Substitutions in a nanobody designed against a Sphingomonas response regulator

The target was a DNA-binding NarL/FixJ family response regulator from Sphingomonas.

Target sequence: MTELTLKGCSILVVEDEYLLAEELSAALAAESVQVVGPAATVEQGTAFLRDTPRLNGAILDVNLRGEPVFDLADMLAEQGVPFMFTTGYDASIIPDRFTHVARYEKPLRMSQIIKTMGQLSYDMKV

Starting nanobody sequence: QVQLQESGGGLVQPGGSLRLSCAASGRTSGTVYTSWFRQAPGKEREFVAVAYRARGRTFYADSVQGRFTVSRDDAKNTVYLQMNSLKPEDTAVYYCAIDIKDSSGEHPLYWGQGTQVTVSS

All structures and effects on binding were computed predictions, and none was measured.

The first design combined Val32→Pro in CDR1 with Val50→Thr, Arg57→Lys and Thr58→Asp in CDR2 (nanobody numbering is sequential). Val32 had touched target Ala77 and Glu78, Val50 target His100, and Arg57 target Gly80, Val81, Pro82 and Met124, while Thr58 had grazed target Asp123. The predicted effect was strongly negative. No reliable binding geometry emerged, and no single substitution could be blamed.

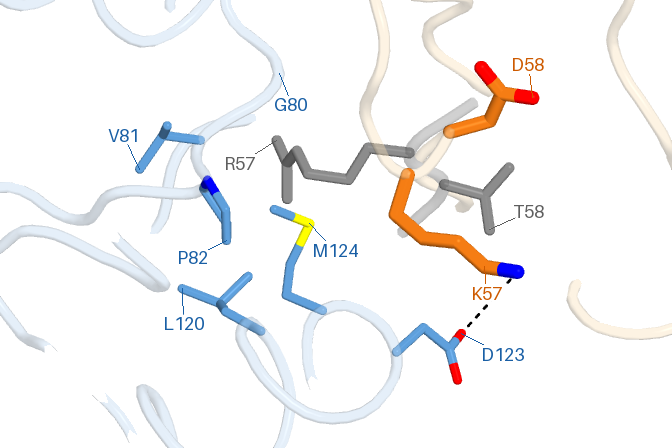
Arg57→Lys and Thr58→Asp, with old side chains gray, new ones orange, and target residues, including Gly80, Pro82 and Asp123, blue. Throughout, dashed lines are the polar contacts of just the one model drawn; a bond that most other predictions lack is treated as absent in the text.

Arg57→Ile alone replaced the same arginine, whose contacts included a hydrogen bond to the backbone of target Gly80. Predicted binding was essentially unchanged, and the parent sequence, the best so far, was retained. Isoleucine touched only target Met124, suggesting that the arginine's other contacts brought little net benefit.

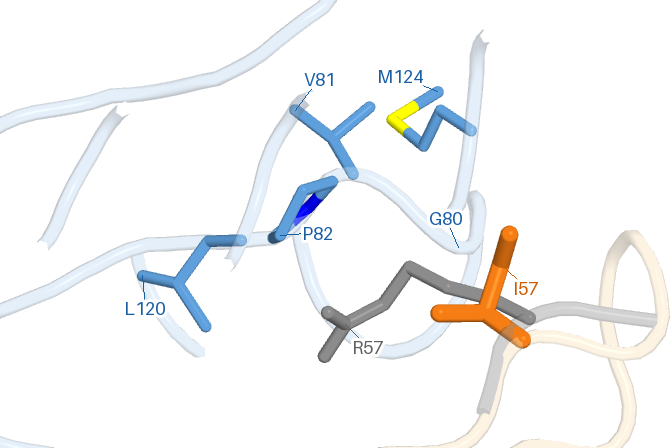
Arg57→Ile beside target Gly80, Pro82 and Met124.

Tyr33→Ala removed a CDR1 ring that had rested against target His100 and hydrogen-bonded to the backbone of target Arg97. This was predicted to impair binding. Alanine made no lasting contact and was probably too short to reach either residue.

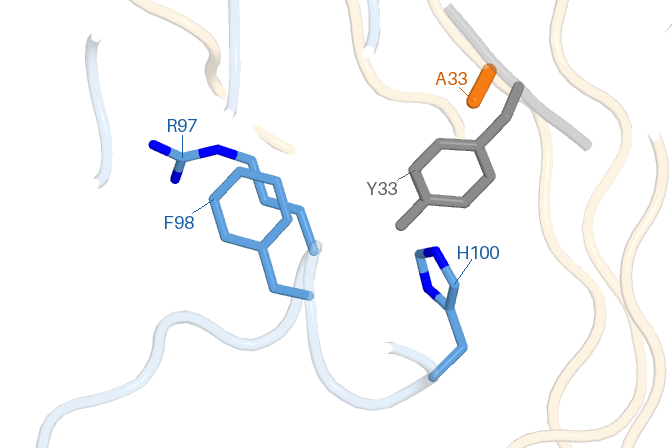
Tyr33→Ala with target Arg97, Phe98 and His100.

Val32→Arg put a long, charged side chain where valine had met target Ala77 and Glu78. By the model, this design was far less likely to bind. It could not be placed confidently on the target, perhaps because arginine was too large for the site despite the acidic neighbor.

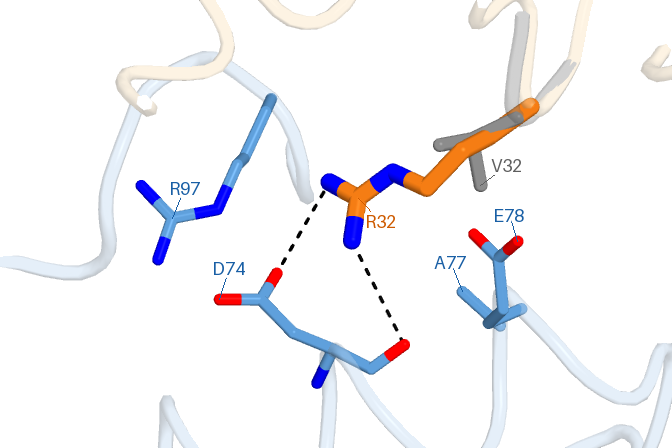
Val32→Arg near target Asp74, Ala77 and Glu78.

Tyr33→Trp enlarged the ring lying between target His100 and the Arg97 backbone. The design was inferior by the score. Tryptophan touched both residues without the hydrogen bond, and its bulkier ring may have fitted less well.

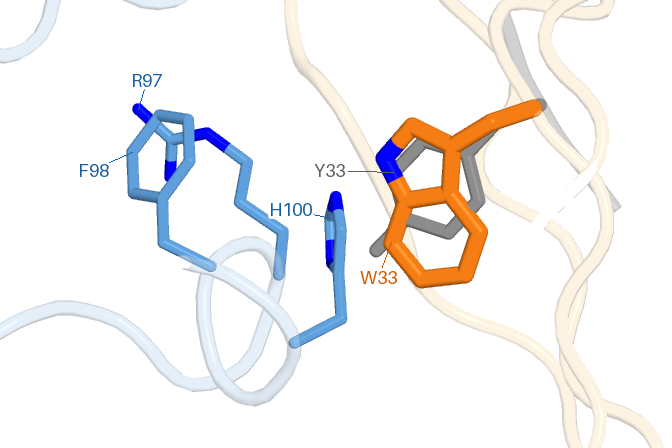
Tyr33→Trp beside target Arg97, Phe98 and His100.

Tyr33→Arg exchanged the same aromatic partner of target Arg97 and His100 for a flexible cation. It was predicted to impair binding severely. The model found no dependable complex, plausibly because the ring was lost and a positive charge was introduced near target Arg97.

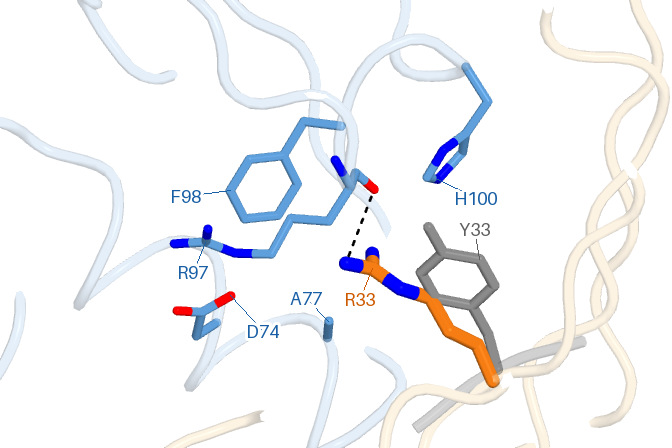
Tyr33→Arg with target Asp74, Arg97 and His100.

Asp102→Tyr altered a CDR3 residue that had no persistent contact with the target. The predicted effect was large and negative. Tyrosine also stayed clear of the target, but contacts shifted elsewhere. Binder Arg55 lost its packing against target Met124, and target Glu78 lost both the packing of binder Lys101 and a hydrogen bond from binder His107. Binder Asp62 gained a hydrogen bond to target Gln119. An indirect effect on loop shape was a possible cause.

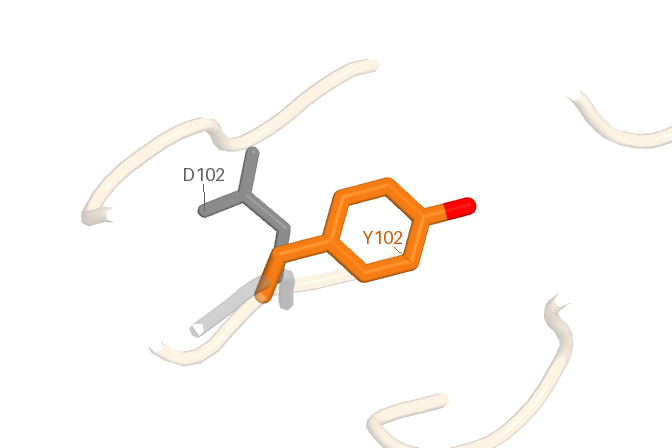
Asp102→Tyr, with no target residue near enough to be drawn.

Tyr33→Phe was next combined with Tyr52→Glu, Arg55→Leu and Phe59→Leu in CDR2. Both tyrosines had touched target His100, Arg55 had hydrogen-bonded to the backbone of target Leu55 and Gln79, and Phe59 had lain against target Leu120. This design was far inferior by the score. No trustworthy complex was obtained, possibly because several CDR2 contacts were disturbed at once.

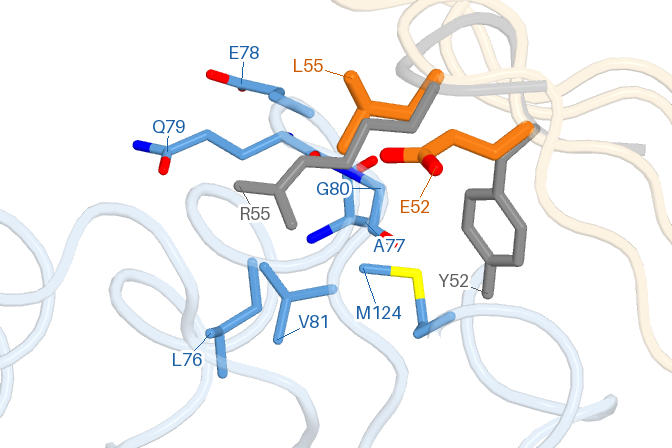
Arg55→Leu and Tyr52→Glu, overlaid on the parent's pose, with target Ala77, Gln79, Gly80 and Met124.

Another design joined Tyr33→Trp with Ala54→Met in CDR2 and Asp99→Glu and Lys101→Arg in CDR3. Tyr33 had bonded to target Arg97, which Asp99 only brushed; Ala54 had touched target Gln79, and Lys101 had formed a salt bridge with target Glu78. The set was predicted to impair binding greatly, and its placement was uncertain. Tryptophan alone had cost less, so the other substitutions probably contributed.

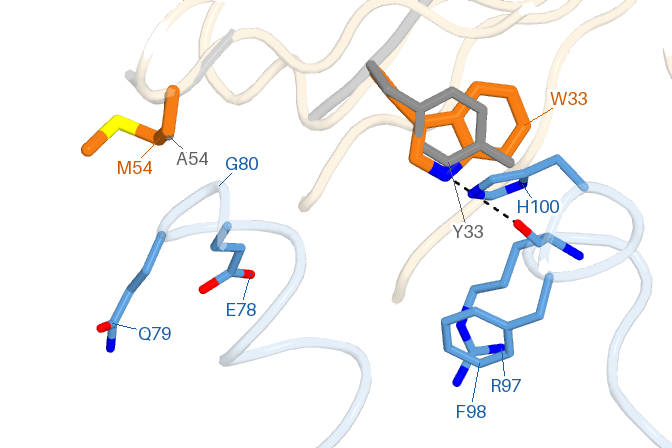
Tyr33→Trp and Ala54→Met with target Gln79, Arg97 and His100.

Tyr33→Phe alone removed just the hydroxyl from the residue that touched target His100 and bonded to the Arg97 backbone. It was predicted to improve binding, and this design became the parent sequence. Phenylalanine packed against both target residues, while binder Arg57 lost contact with target Met124. Considered with alanine, tryptophan and arginine, the result suggested that the site preferred a single nonpolar ring and did not need the hydrogen bond.

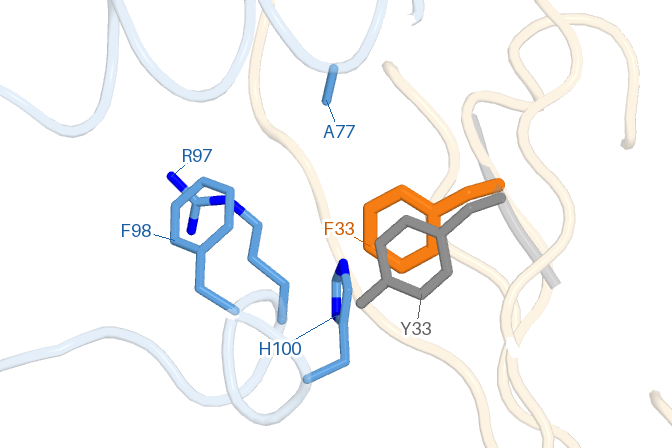
Tyr33→Phe among target Ala77, Arg97, Phe98 and His100.

Arg57→Tyr replaced a side chain that now rested on target Gly80 and Pro82. The predicted effect was positive, and the substitution was carried forward. Tyrosine lay against target Pro82 and Met124 and hydrogen-bonded to the backbone of target Leu120. Its ring probably covered this nonpolar patch better than arginine or isoleucine, while still offering a polar tip to the backbone.

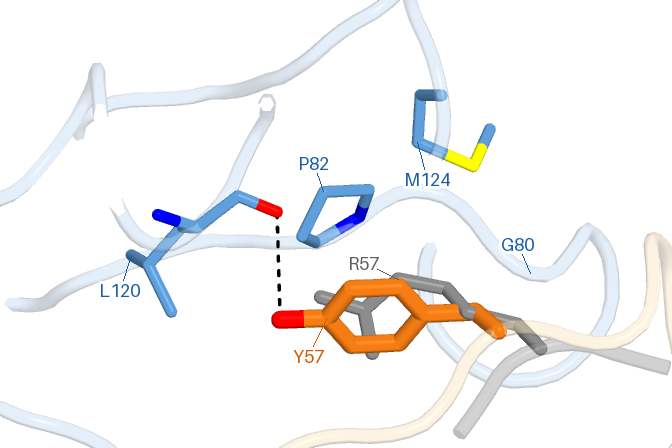
Arg57→Tyr with target Pro82, Leu120 and Met124.

Asp99→Asn neutralized a CDR3 carboxylate that sat near the like charge of target Asp74. By the model, binding became much less likely. No reliable geometry was available to explain the loss, which ran against the expected benefit of removing a repulsion.

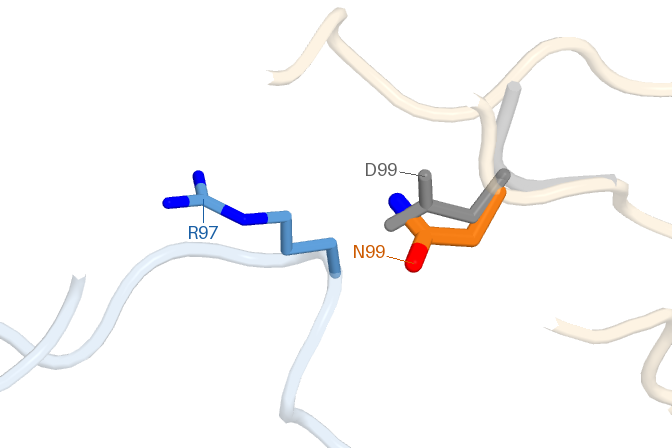
Asp99→Asn, overlaid on the parent's pose, beside target Arg97.

Asp99→Asn was then combined with Tyr57→Arg and, in CDR3, His107→Tyr and Leu109→Gly. Tyr57 had covered target Pro82 and Met124, His107 had contacted target Asp74, Glu78 and Arg97, and Leu109 had touched target Asp96 and Arg97. The design was greatly inferior by the score. Its position on the target was unresolved, although the first two substitutions were each already disfavored.

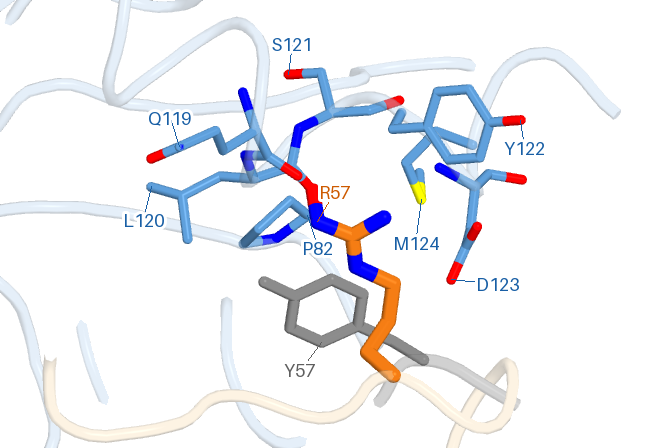
Tyr57→Arg near target Pro82, Leu120, Asp123 and Met124.

Lys101→Gly deleted the side chain that packed against target Glu78 and paired with its charge. The predicted effect was sharply negative. Glycine made no stable contact, so in this parent sequence the lost salt bridge, or added loop flexibility, was apparently costly.

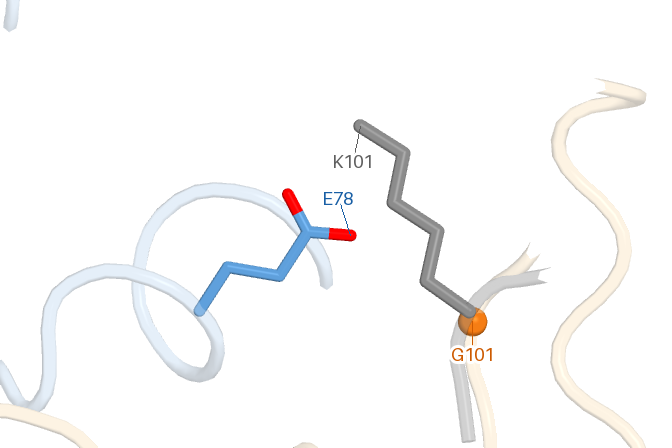
Lys101→Gly beside target Glu78.

Tyr57→Arg was also tested with Gly105→Arg, His107→Tyr and Pro108→Asp in CDR3. Tyr57 had hydrogen-bonded to target Leu120 and His107 to target Glu78, whereas Gly105 and Pro108 had no sustained contacts. The combination was predicted to impair binding heavily. Arg57 touched target Gly80, Pro82 and Met124 without the backbone bond, Tyr107 kept the histidine's contacts, and binder Asp99 gained packing against target Arg97. Binder Arg105 and Asp108 did not engage the target. These modest differences did not explain so large a loss; replacing glycine and proline may have strained the loop.

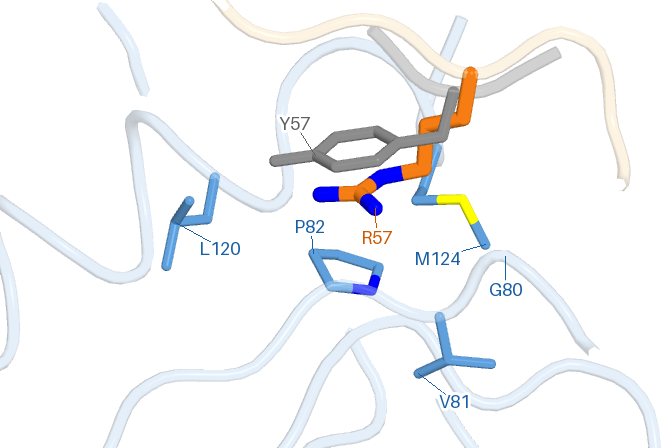
Tyr57→Arg with target Gly80, Pro82, Leu120 and Met124.

A further design combined Asp99→Asn, Ile100→Val, Lys101→Gly and Leu109→Tyr in CDR3. Asp99 had been near target Asp74, Ile100 had lacked lasting contacts, Lys101 had paired with target Glu78, and Leu109 had touched target Asp96 and Arg97. The design was superior by the score and became the parent sequence. Asn99 packed against target Arg97 and Tyr109 against target Asp96 and Arg97, while Val100 and Gly101 made no consistent contact. Binder His107 lost its packing on target Glu78 but gained a hydrogen bond to target Asp74, and framework Trp111 gained one to target Asp96. Since Asp99→Asn and Lys101→Gly had each been strongly unfavorable alone, the benefit probably depended on the loop adjusting as a whole, and no one substitution could be credited.

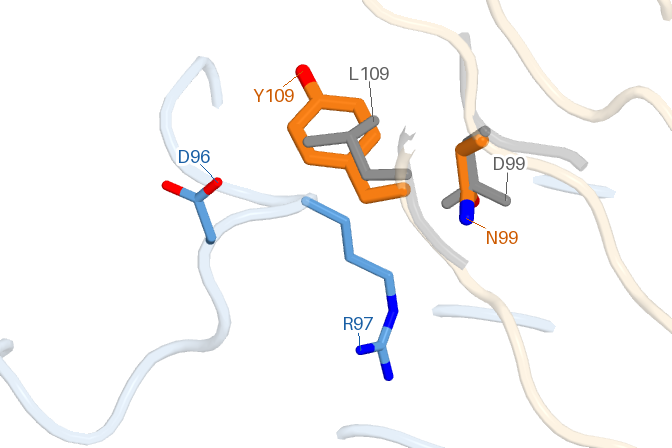
Leu109→Tyr and Asp99→Asn beside target Asp96 and Arg97.

This design was the best overall, carrying Tyr33→Phe, Arg57→Tyr, Asp99→Asn, Ile100→Val, Lys101→Gly and Leu109→Tyr. By the model, it was far more likely to bind than the starting nanobody, and its interface was predicted with confidence.

Final sequence: QVQLQESGGGLVQPGGSLRLSCAASGRTSGTVFTSWFRQAPGKEREFVAVAYRARGYTFYADSVQGRFTVSRDDAKNTVYLQMNSLKPEDTAVYYCAINVGDSSGEHPYYWGQGTQVTVSS

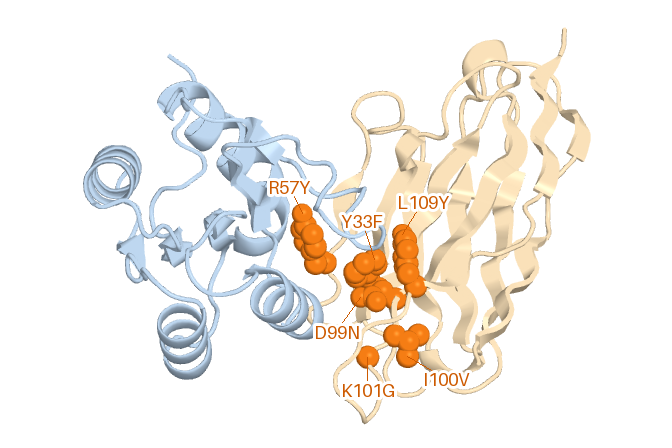
The final complex, with the target pale blue, the nanobody pale orange and the substituted side chains as orange spheres.

Overall, the predictions favored a binder that surrounded target His100 with aromatic and nonpolar side chains, namely Phe33, Phe47, Val50 and the hydrogen-bonding Tyr52. At binder position 33, phenylalanine was preferred to smaller, larger or more polar residues. The target patch of Pro82, Leu120 and Met124 was likewise met by rings, with binder Phe59 providing packing and Tyr57 adding a backbone hydrogen bond. On the charged surface, binder His107 bonded to target Asp74 and Glu78, binder Asn99 and Tyr109 packed against target Arg97, and framework Arg45 and Trp111 met target Asp96 with a salt bridge and a hydrogen bond, respectively. The predictions disfavored arginine at binder positions 32 and 33 and tyrosine at 102, and they favored Asn99 and Gly101 only in the design that also carried Val100 and Tyr109.